Designing a minibinder for a START-like domain

The surface this binder covers mixes greasy and acidic side chains, spread across strands, loops and a helical stretch. It belongs to a START-like domain-containing protein from the Bacteroidota/Chlorobiota group. The binder has 64 residues and three helices.

Target sequence: MTKYKFSSEYEIHASPKRIYSYVHTANGLEQWFATKVEVKGKEKVFNFVWDNEDHFARIVAHRTNKLVKFEFISDEEGKSNYIEFRLEHNEMTDSTFLKVTDYSEMEDEDDLNGLWDGLVADLREVVGG

Starting binder: QRISSYAVWLLRRILRRRLKKNGISDEETEKKVEIFKKMVKKIQEEGGEGASELVFALFESFLQ

Modelled complex:
Amino acid sequence: MTKYKFSSEYEIHASPKRIYSYVHTANGLEQWFATKVEVKGKEKVFNFVWDNEDHFARIVAHRTNKLVKFEFISDEEGKSNYIEFRLEHNEMTDSTFLKVTDYSEMEDEDDLNGLWDGLVADLREVVGG
Amino acid sequence: QRISSYAVWLLRRILRRRLKKNGISDEETEKKVEIFKKMVKKIQEEGGEGASELVFALFESFLQ
């Protein structure tokens, strides 16, 4: 099945450290991204719960305060769905640019823009920026 | 070709957002989303070559 890479960038008035705590921890992610988030086992397997359904993902890349990439666990052959959060601090404006990448079967950029705009608005509320 | 559970989750989130933008109440939105969820599950359990296309067509039908 064809998959598409969606990306969007957001300015958030908070430190990379503060934003990173909400994108790489279960406690942080469940405040804006999913109804419930659990970490299982030593392998850093995250369970994202939405609509009482489990969605398992694994951290496949991370750099403290800069990057985390979640790859969804699936039986499908080919390249897995993933979400990546990338942070770049701008010291001149004292803000952080969050780049969201969403790789999935979803083709419609307008729907994904609307979805991520809403999710990032919730993230801004919890980080205070 | 089956659509992933992640993409179905994205469709339900987008469906909620678009229904609420159209003035549908939270209660009615959740009822419609639950129906969509059950129908997608049935489509994907039955399988077949056109399952993913049928899921996207179903999604569009809920927006009309």
């Amino acid at each position: 099945m064809t998959k598409y890479k969606f990306s969007s960038e957001y300015e958030i008035h908070a430190s990379p450290k503060r934003i990173y705590s909400y994108v790489h921890t279960a406690n942080g992610l469940e405040q804006w991204f999913a109804t419930k988030v659990e970490v299982k086992g030593k392998e850093k397997v995250f369970n994202f719960v939405w609509d009482n359904e489990d969605h398992f993902a694994r951290i496949v890349a991370h750099r403290t305060n800069k990057l985390v990439k979640f790859e969804f666990i699936s039986d499908e052959e080919g390249k897995s769905n993933y979400i990546e959060f990338r942070l770049e601090h701008n010291e001149m404006t004292d803000s952080t640019f969050l780049k969201v990448t969403d790789y999935s079967e979803m083709e419609d950029e307008d729907d994904l823009n609307g979805l991520w705009d809403g999710l990032v608005a919730d993230l801004r509320e919890v980080v205070g920026g | 070709q089956r659509i992933s559970s992640y993409a179905v989750w994205l469709l339900r989130r987008i469906l909620r957002r678009r229904l609420k933008k159209n003035g549908i109440s939270d209660e009615e939105t959740e009822k419609k989303v639950e129906i969509f969820k059950k129908m997608v599950k049935k489509i994907q359990e039955e399988g077949g070559e056109g399952a993913s296309e049928l899921v996207f067509a179903l999604f569009e039908s809920f927006l009309q």

All structures and effects on binding here come from computation, not experiment. Each variant is built from and compared with the parent sequence, meaning the best design so far.

In the binder's first helix, R17 rests on target G114 and R18 forms a salt bridge with target D111, which binder F59 grazes. After R17P/R18N/F59H, does the binder bind more or less avidly?

Result: Far less avidly, the model predicts. P17 and H59 make no lasting contact, and N18 only brushes D111. Proline may disrupt the helix, but the three effects cannot be separated.

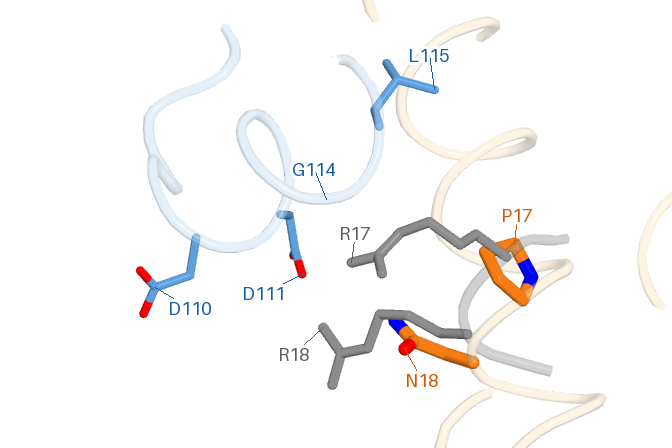
R17P and R18N near target D111 and G114, with old side chains gray, new ones orange and target residues blue. Each close-up shows one of several predicted models, with close polar atoms joined by dashes; the text goes by what most predictions agree on, which may be fewer bonds.

Binder F56, in the third helix, lies against target M1. Would binding be better or worse after F56L?

Result: Worse, by prediction. The smaller leucine hardly reaches M1, and a new contact there from binder I3 apparently does not compensate.

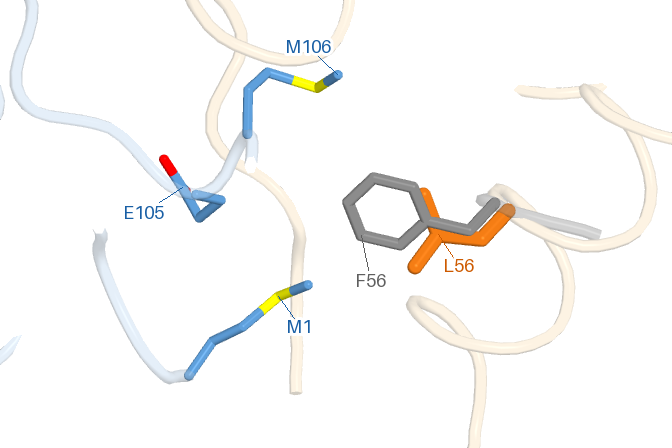
F56L beside target M1, E105 and M106.

Binder E45, in the second helix, has no stable contact with the target. Will E45A let the binder engage more strongly?

Result: No, about as strongly in the model. Alanine makes no contact either, which probably explains the indifference.

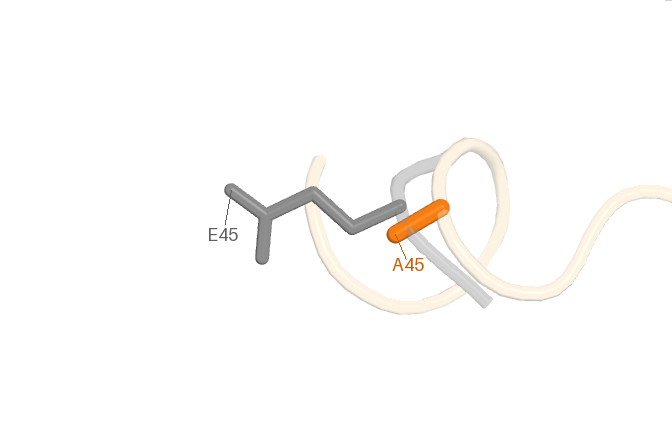
E45A, with no target residue near enough to draw.

R18K changes the binder arginine paired with target D111. Where does this variant land relative to the parent sequence?

Result: On par in predicted binding, so R18 stays. Lysine keeps the salt bridge, suggesting that either positive side chain serves.

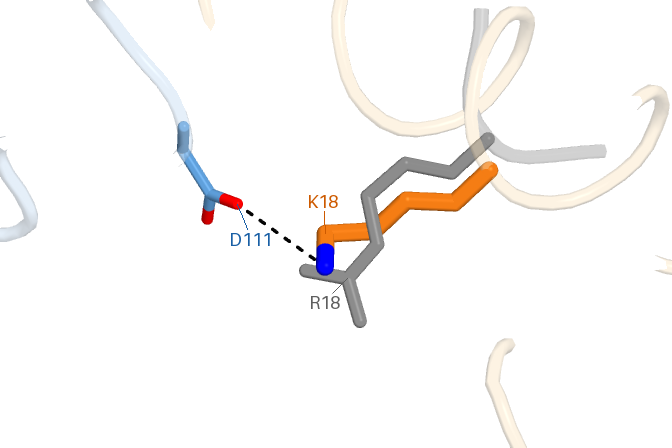
R18K beside target D111.

Binder Y6 sits against target F72, I83 and S104 and hydrogen-bonds to D102. Binder R12 pairs with target D51 and E53, while binder S52 touches target M1. After Y6S/R12N/S52V, is binding more or less avid?

Result: Much less avid, as computed, and the binder cannot be placed reliably. Losing the ring and the charge could both matter, though neither is tested alone.

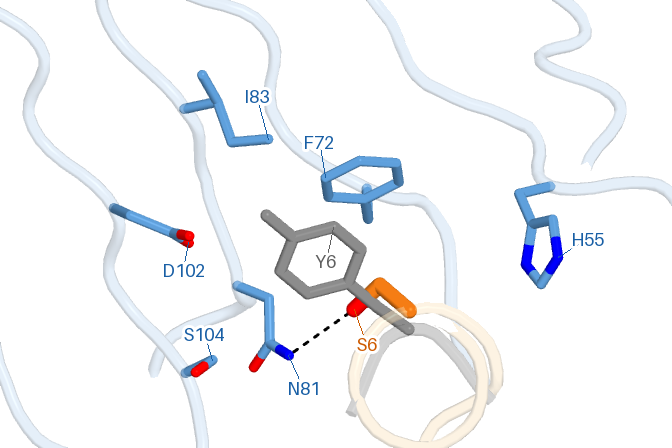
Y6S among target F72, I83, D102 and S104.

Binder I14 nestles against target D111 and L115. Would the binder bind better or worse after I14W?

Result: Far worse, the prediction says, with no dependable binding position. Tryptophan is probably too bulky for this spot.

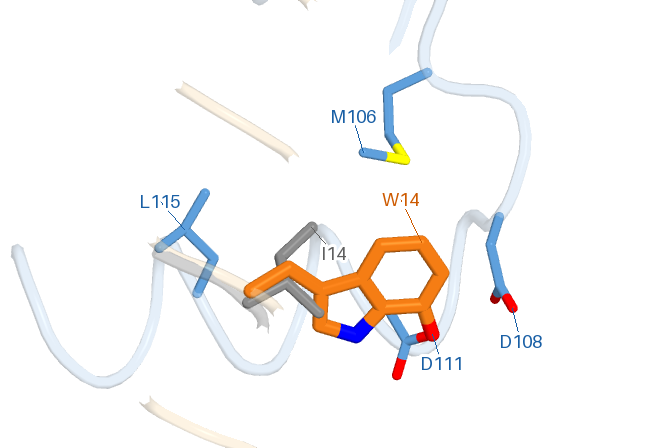
I14W near target M106, D111 and L115.

Will R18P, replacing the binder's salt-bridge partner for target D111, let it engage more strongly?

Result: No, much less strongly in the model. Proline loses the contact and may also distort the first helix, two costs that lysine avoids.

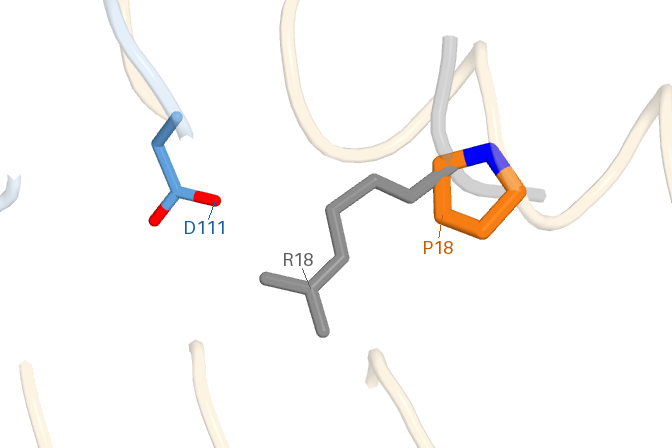
R18P beside target D111.

S4, in the binder's opening loop, hydrogen-bonds to target N81 and E105. Where does S4L land relative to the parent sequence?

Result: Far below it in predicted binding, with the complex left uncertain. Leucine is larger and has no hydroxyl, so it likely fits this polar niche poorly.

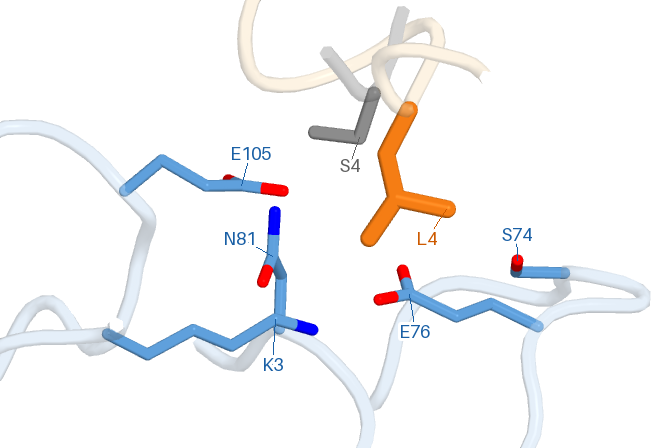
S4L near target E76, N81 and E105.

Binder R17 lies over G114 in the target's helix. After R17M, does the binder bind more or less avidly?

Result: More avidly, by prediction, and this variant becomes the parent sequence. Methionine still covers G114. Glycine offers no charge to pair with, so a flexible nonpolar chain may suit it better.

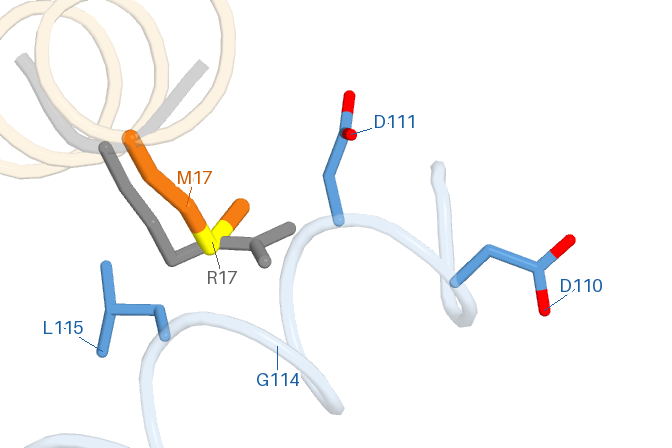
R17M near target D111, G114 and L115.

F59, in the binder's third helix, only skims target D111. Would binding be better or worse after F59N?

Result: Far worse, as modelled, and no trustworthy arrangement emerges. So faint a contact cannot explain this; the ring may instead support the binder's own fold.

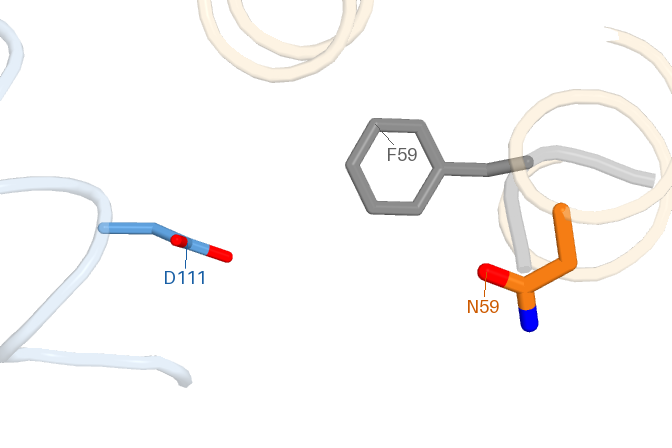
F59N near target D111, laid onto the parent sequence's pose.

Binder L11 touches target M106, binder R12 pairs with target D51 and E53, and binder S52 meets target M1. Will L11I/R12K/S52Q strengthen engagement?

Result: No, it is predicted to weaken. K12 keeps the salt bridges and Q52 adds target E105. Target M106 largely loses binder I11 and L10 while gaining I14 and F56. That rearrangement may be the cost, but no single substitution can be blamed.

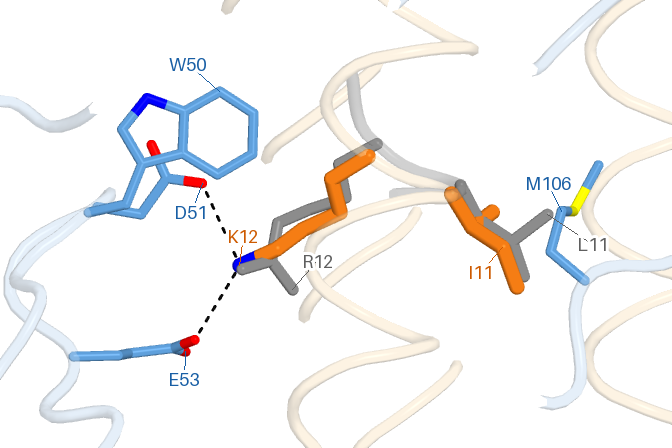
R12K and L11I near target D51, E53 and M106.

F59R puts a positive charge where the binder's phenylalanine grazes target D111. Where does it land relative to the parent sequence?

Result: Far below it in computed binding, despite a new salt bridge to D111. As with asparagine, losing the ring may undermine the binder's fold.

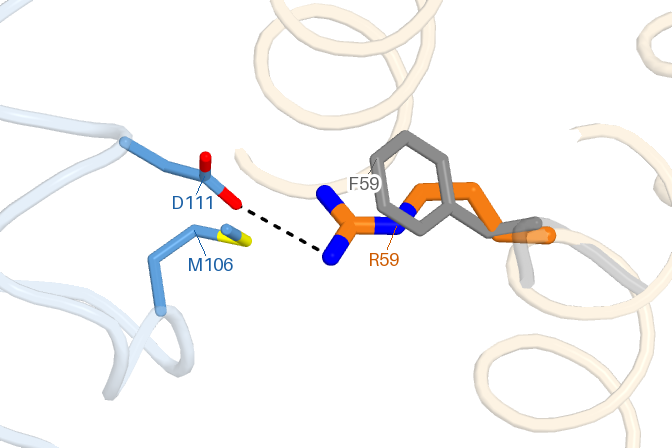
F59R near target M106 and D111.

Binder Y6 contacts target W50, F72, N81, I83, D102 and S104, while binder L11 meets target M106 and binder F59 skims target D111. After Y6I/L11Q/F59D, is binding more or less avid?

Result: Much less avid, according to the model, which finds no reliable placement. Losing F59 might suffice, so the other substitutions are hard to judge.

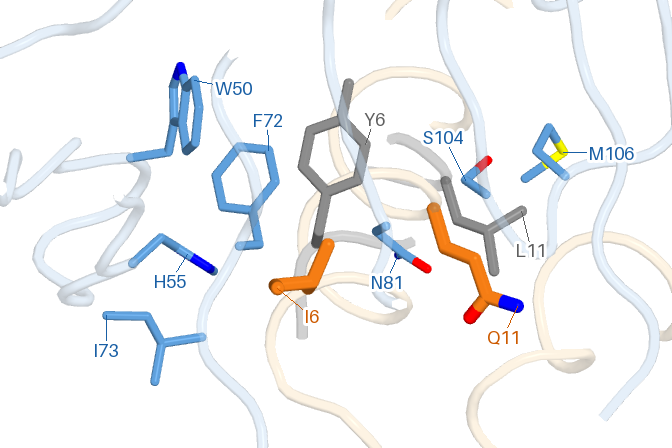
Y6I and L11Q near target W50, F72, S104 and M106.

Binder R2 brushes target M1, binder L10 presses on target M106 and L115, and binder R16 pairs with target D51. Would binding be better or worse after R2V/L10V/R16H?

Result: Far worse, by prediction. V10 keeps its partners, but V2 and H16 lose theirs. The missing salt bridge and valine's shorter reach are both plausible causes.

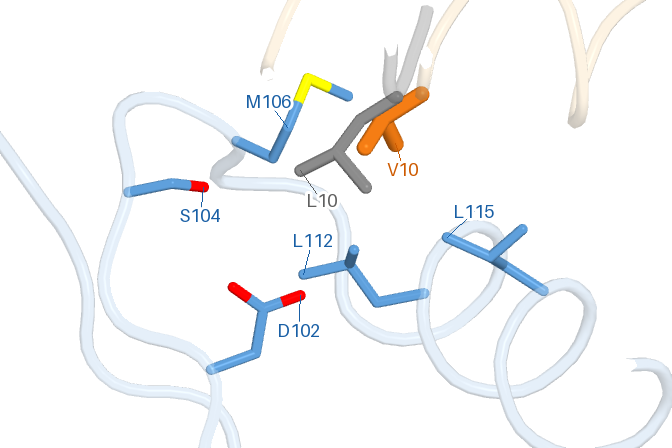
L10V near target M106, L112 and L115.

Binder L11 leans on target M106. Will L11W let the binder engage more strongly?

Result: No, far less strongly, as computed. Tryptophan adds contact with target E105, but binder I3 loses it, and binder K37 loses its hydrogen bond to target D51's backbone and its packing against E53. The large ring seems to unsettle the wider interface.

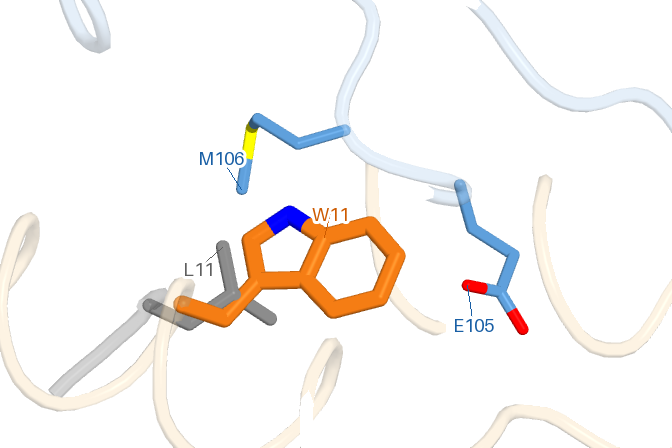
L11W beside target E105 and M106.

I14N puts a polar side chain where the binder meets target D111 and L115. Where does it land relative to the parent sequence?

Result: Far below it in predicted binding. Asparagine keeps both neighbours and hydrogen-bonds to D111, yet binder Y6 loses target N81 and binder K37 loses its bond to target D51. Together with I14W, this suggests a need for a medium-sized hydrophobic residue.

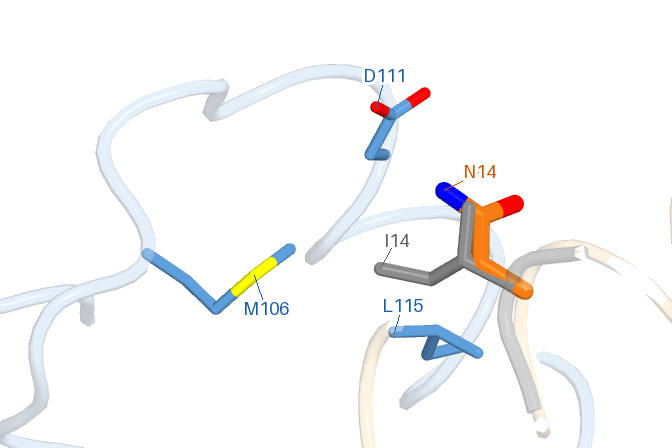
I14N near target M106, D111 and L115.

Binder I3 touches target E105, and binder R13 lies on target L115 and L119. Binder K37 pairs with target E53 and hydrogen-bonds to D51's backbone. After I3Y/R13M/K37R, does the binder bind more or less avidly?

Result: More avidly, the model predicts, and all three join the parent sequence. Y3 spans target M1 and E105, M13 keeps only L115, and R37 keeps E53 but drops the backbone bond. Binder M17 gains target D111, while binder E30 comes near the like-charged target D51. A broader ring and an uncharged neighbour for leucine may help, but the credit cannot be divided.

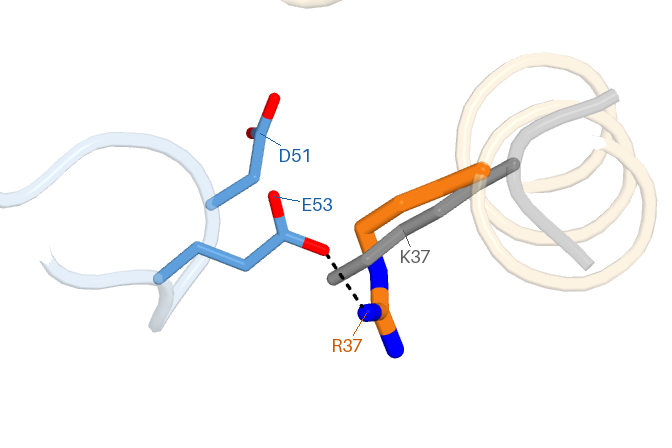
K37R beside target D51 and E53.

In this parent sequence, binder F56 has no persistent target contact. Would binding be better or worse after F56N?

Result: Neither; it is expected to be similar, and F56 stays. Asparagine makes no contact either. The contrast with F56L may arise because binder Y3 now covers target M1.

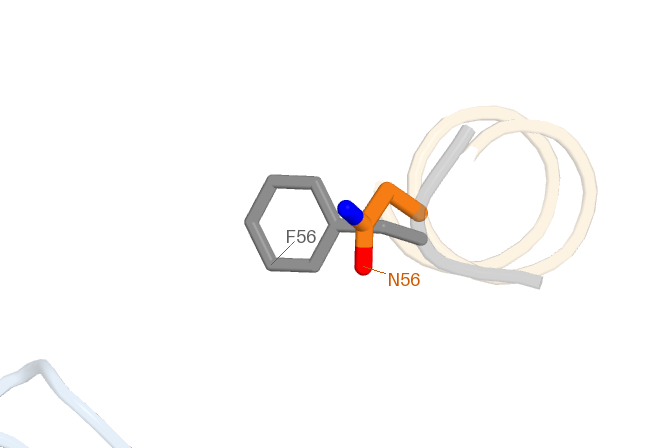
F56N, with no target residue near enough to draw.

The best design overall carries I3Y/R13M/R17M/K37R and is predicted to bind far better than the starting binder.

Final binder: QRYSSYAVWLLRMILRMRLKKNGISDEETEKKVEIFRKMVKKIQEEGGEGASELVFALFESFLQ

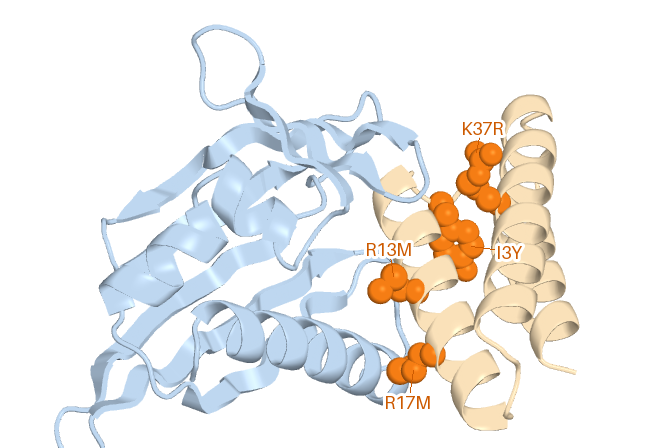
The final complex, with the target pale blue, the binder pale orange and the I3Y/R13M/R17M/K37R side chains as orange spheres.

For this target, the predictions favor an interface carried by the binder's first helix and opening loop. Medium-sized hydrophobic residues at binder positions 10, 11 and 14 cover target M106 and L115, and methionine at 17 suits target G114. Small, polar S4 supplies the binder's hydrogen bonds to target N81 and E105. Binder Y6 lies across the target's strands, although it changes only alongside other residues, as do the adopted Y3, M13 and R37. Binder W9, against target W50, is untested.

Around this core, the favored design sets positive side chains at binder positions 12, 16, 18 and 37 against target D51, E53 and D111, with lysine as acceptable as arginine at 18. The predictions argue against tryptophan at 11 or 14, asparagine at 14, leucine at 4 and proline in the contact helix. They also favor keeping binder F59, whose replacement is costly even when it adds a salt bridge.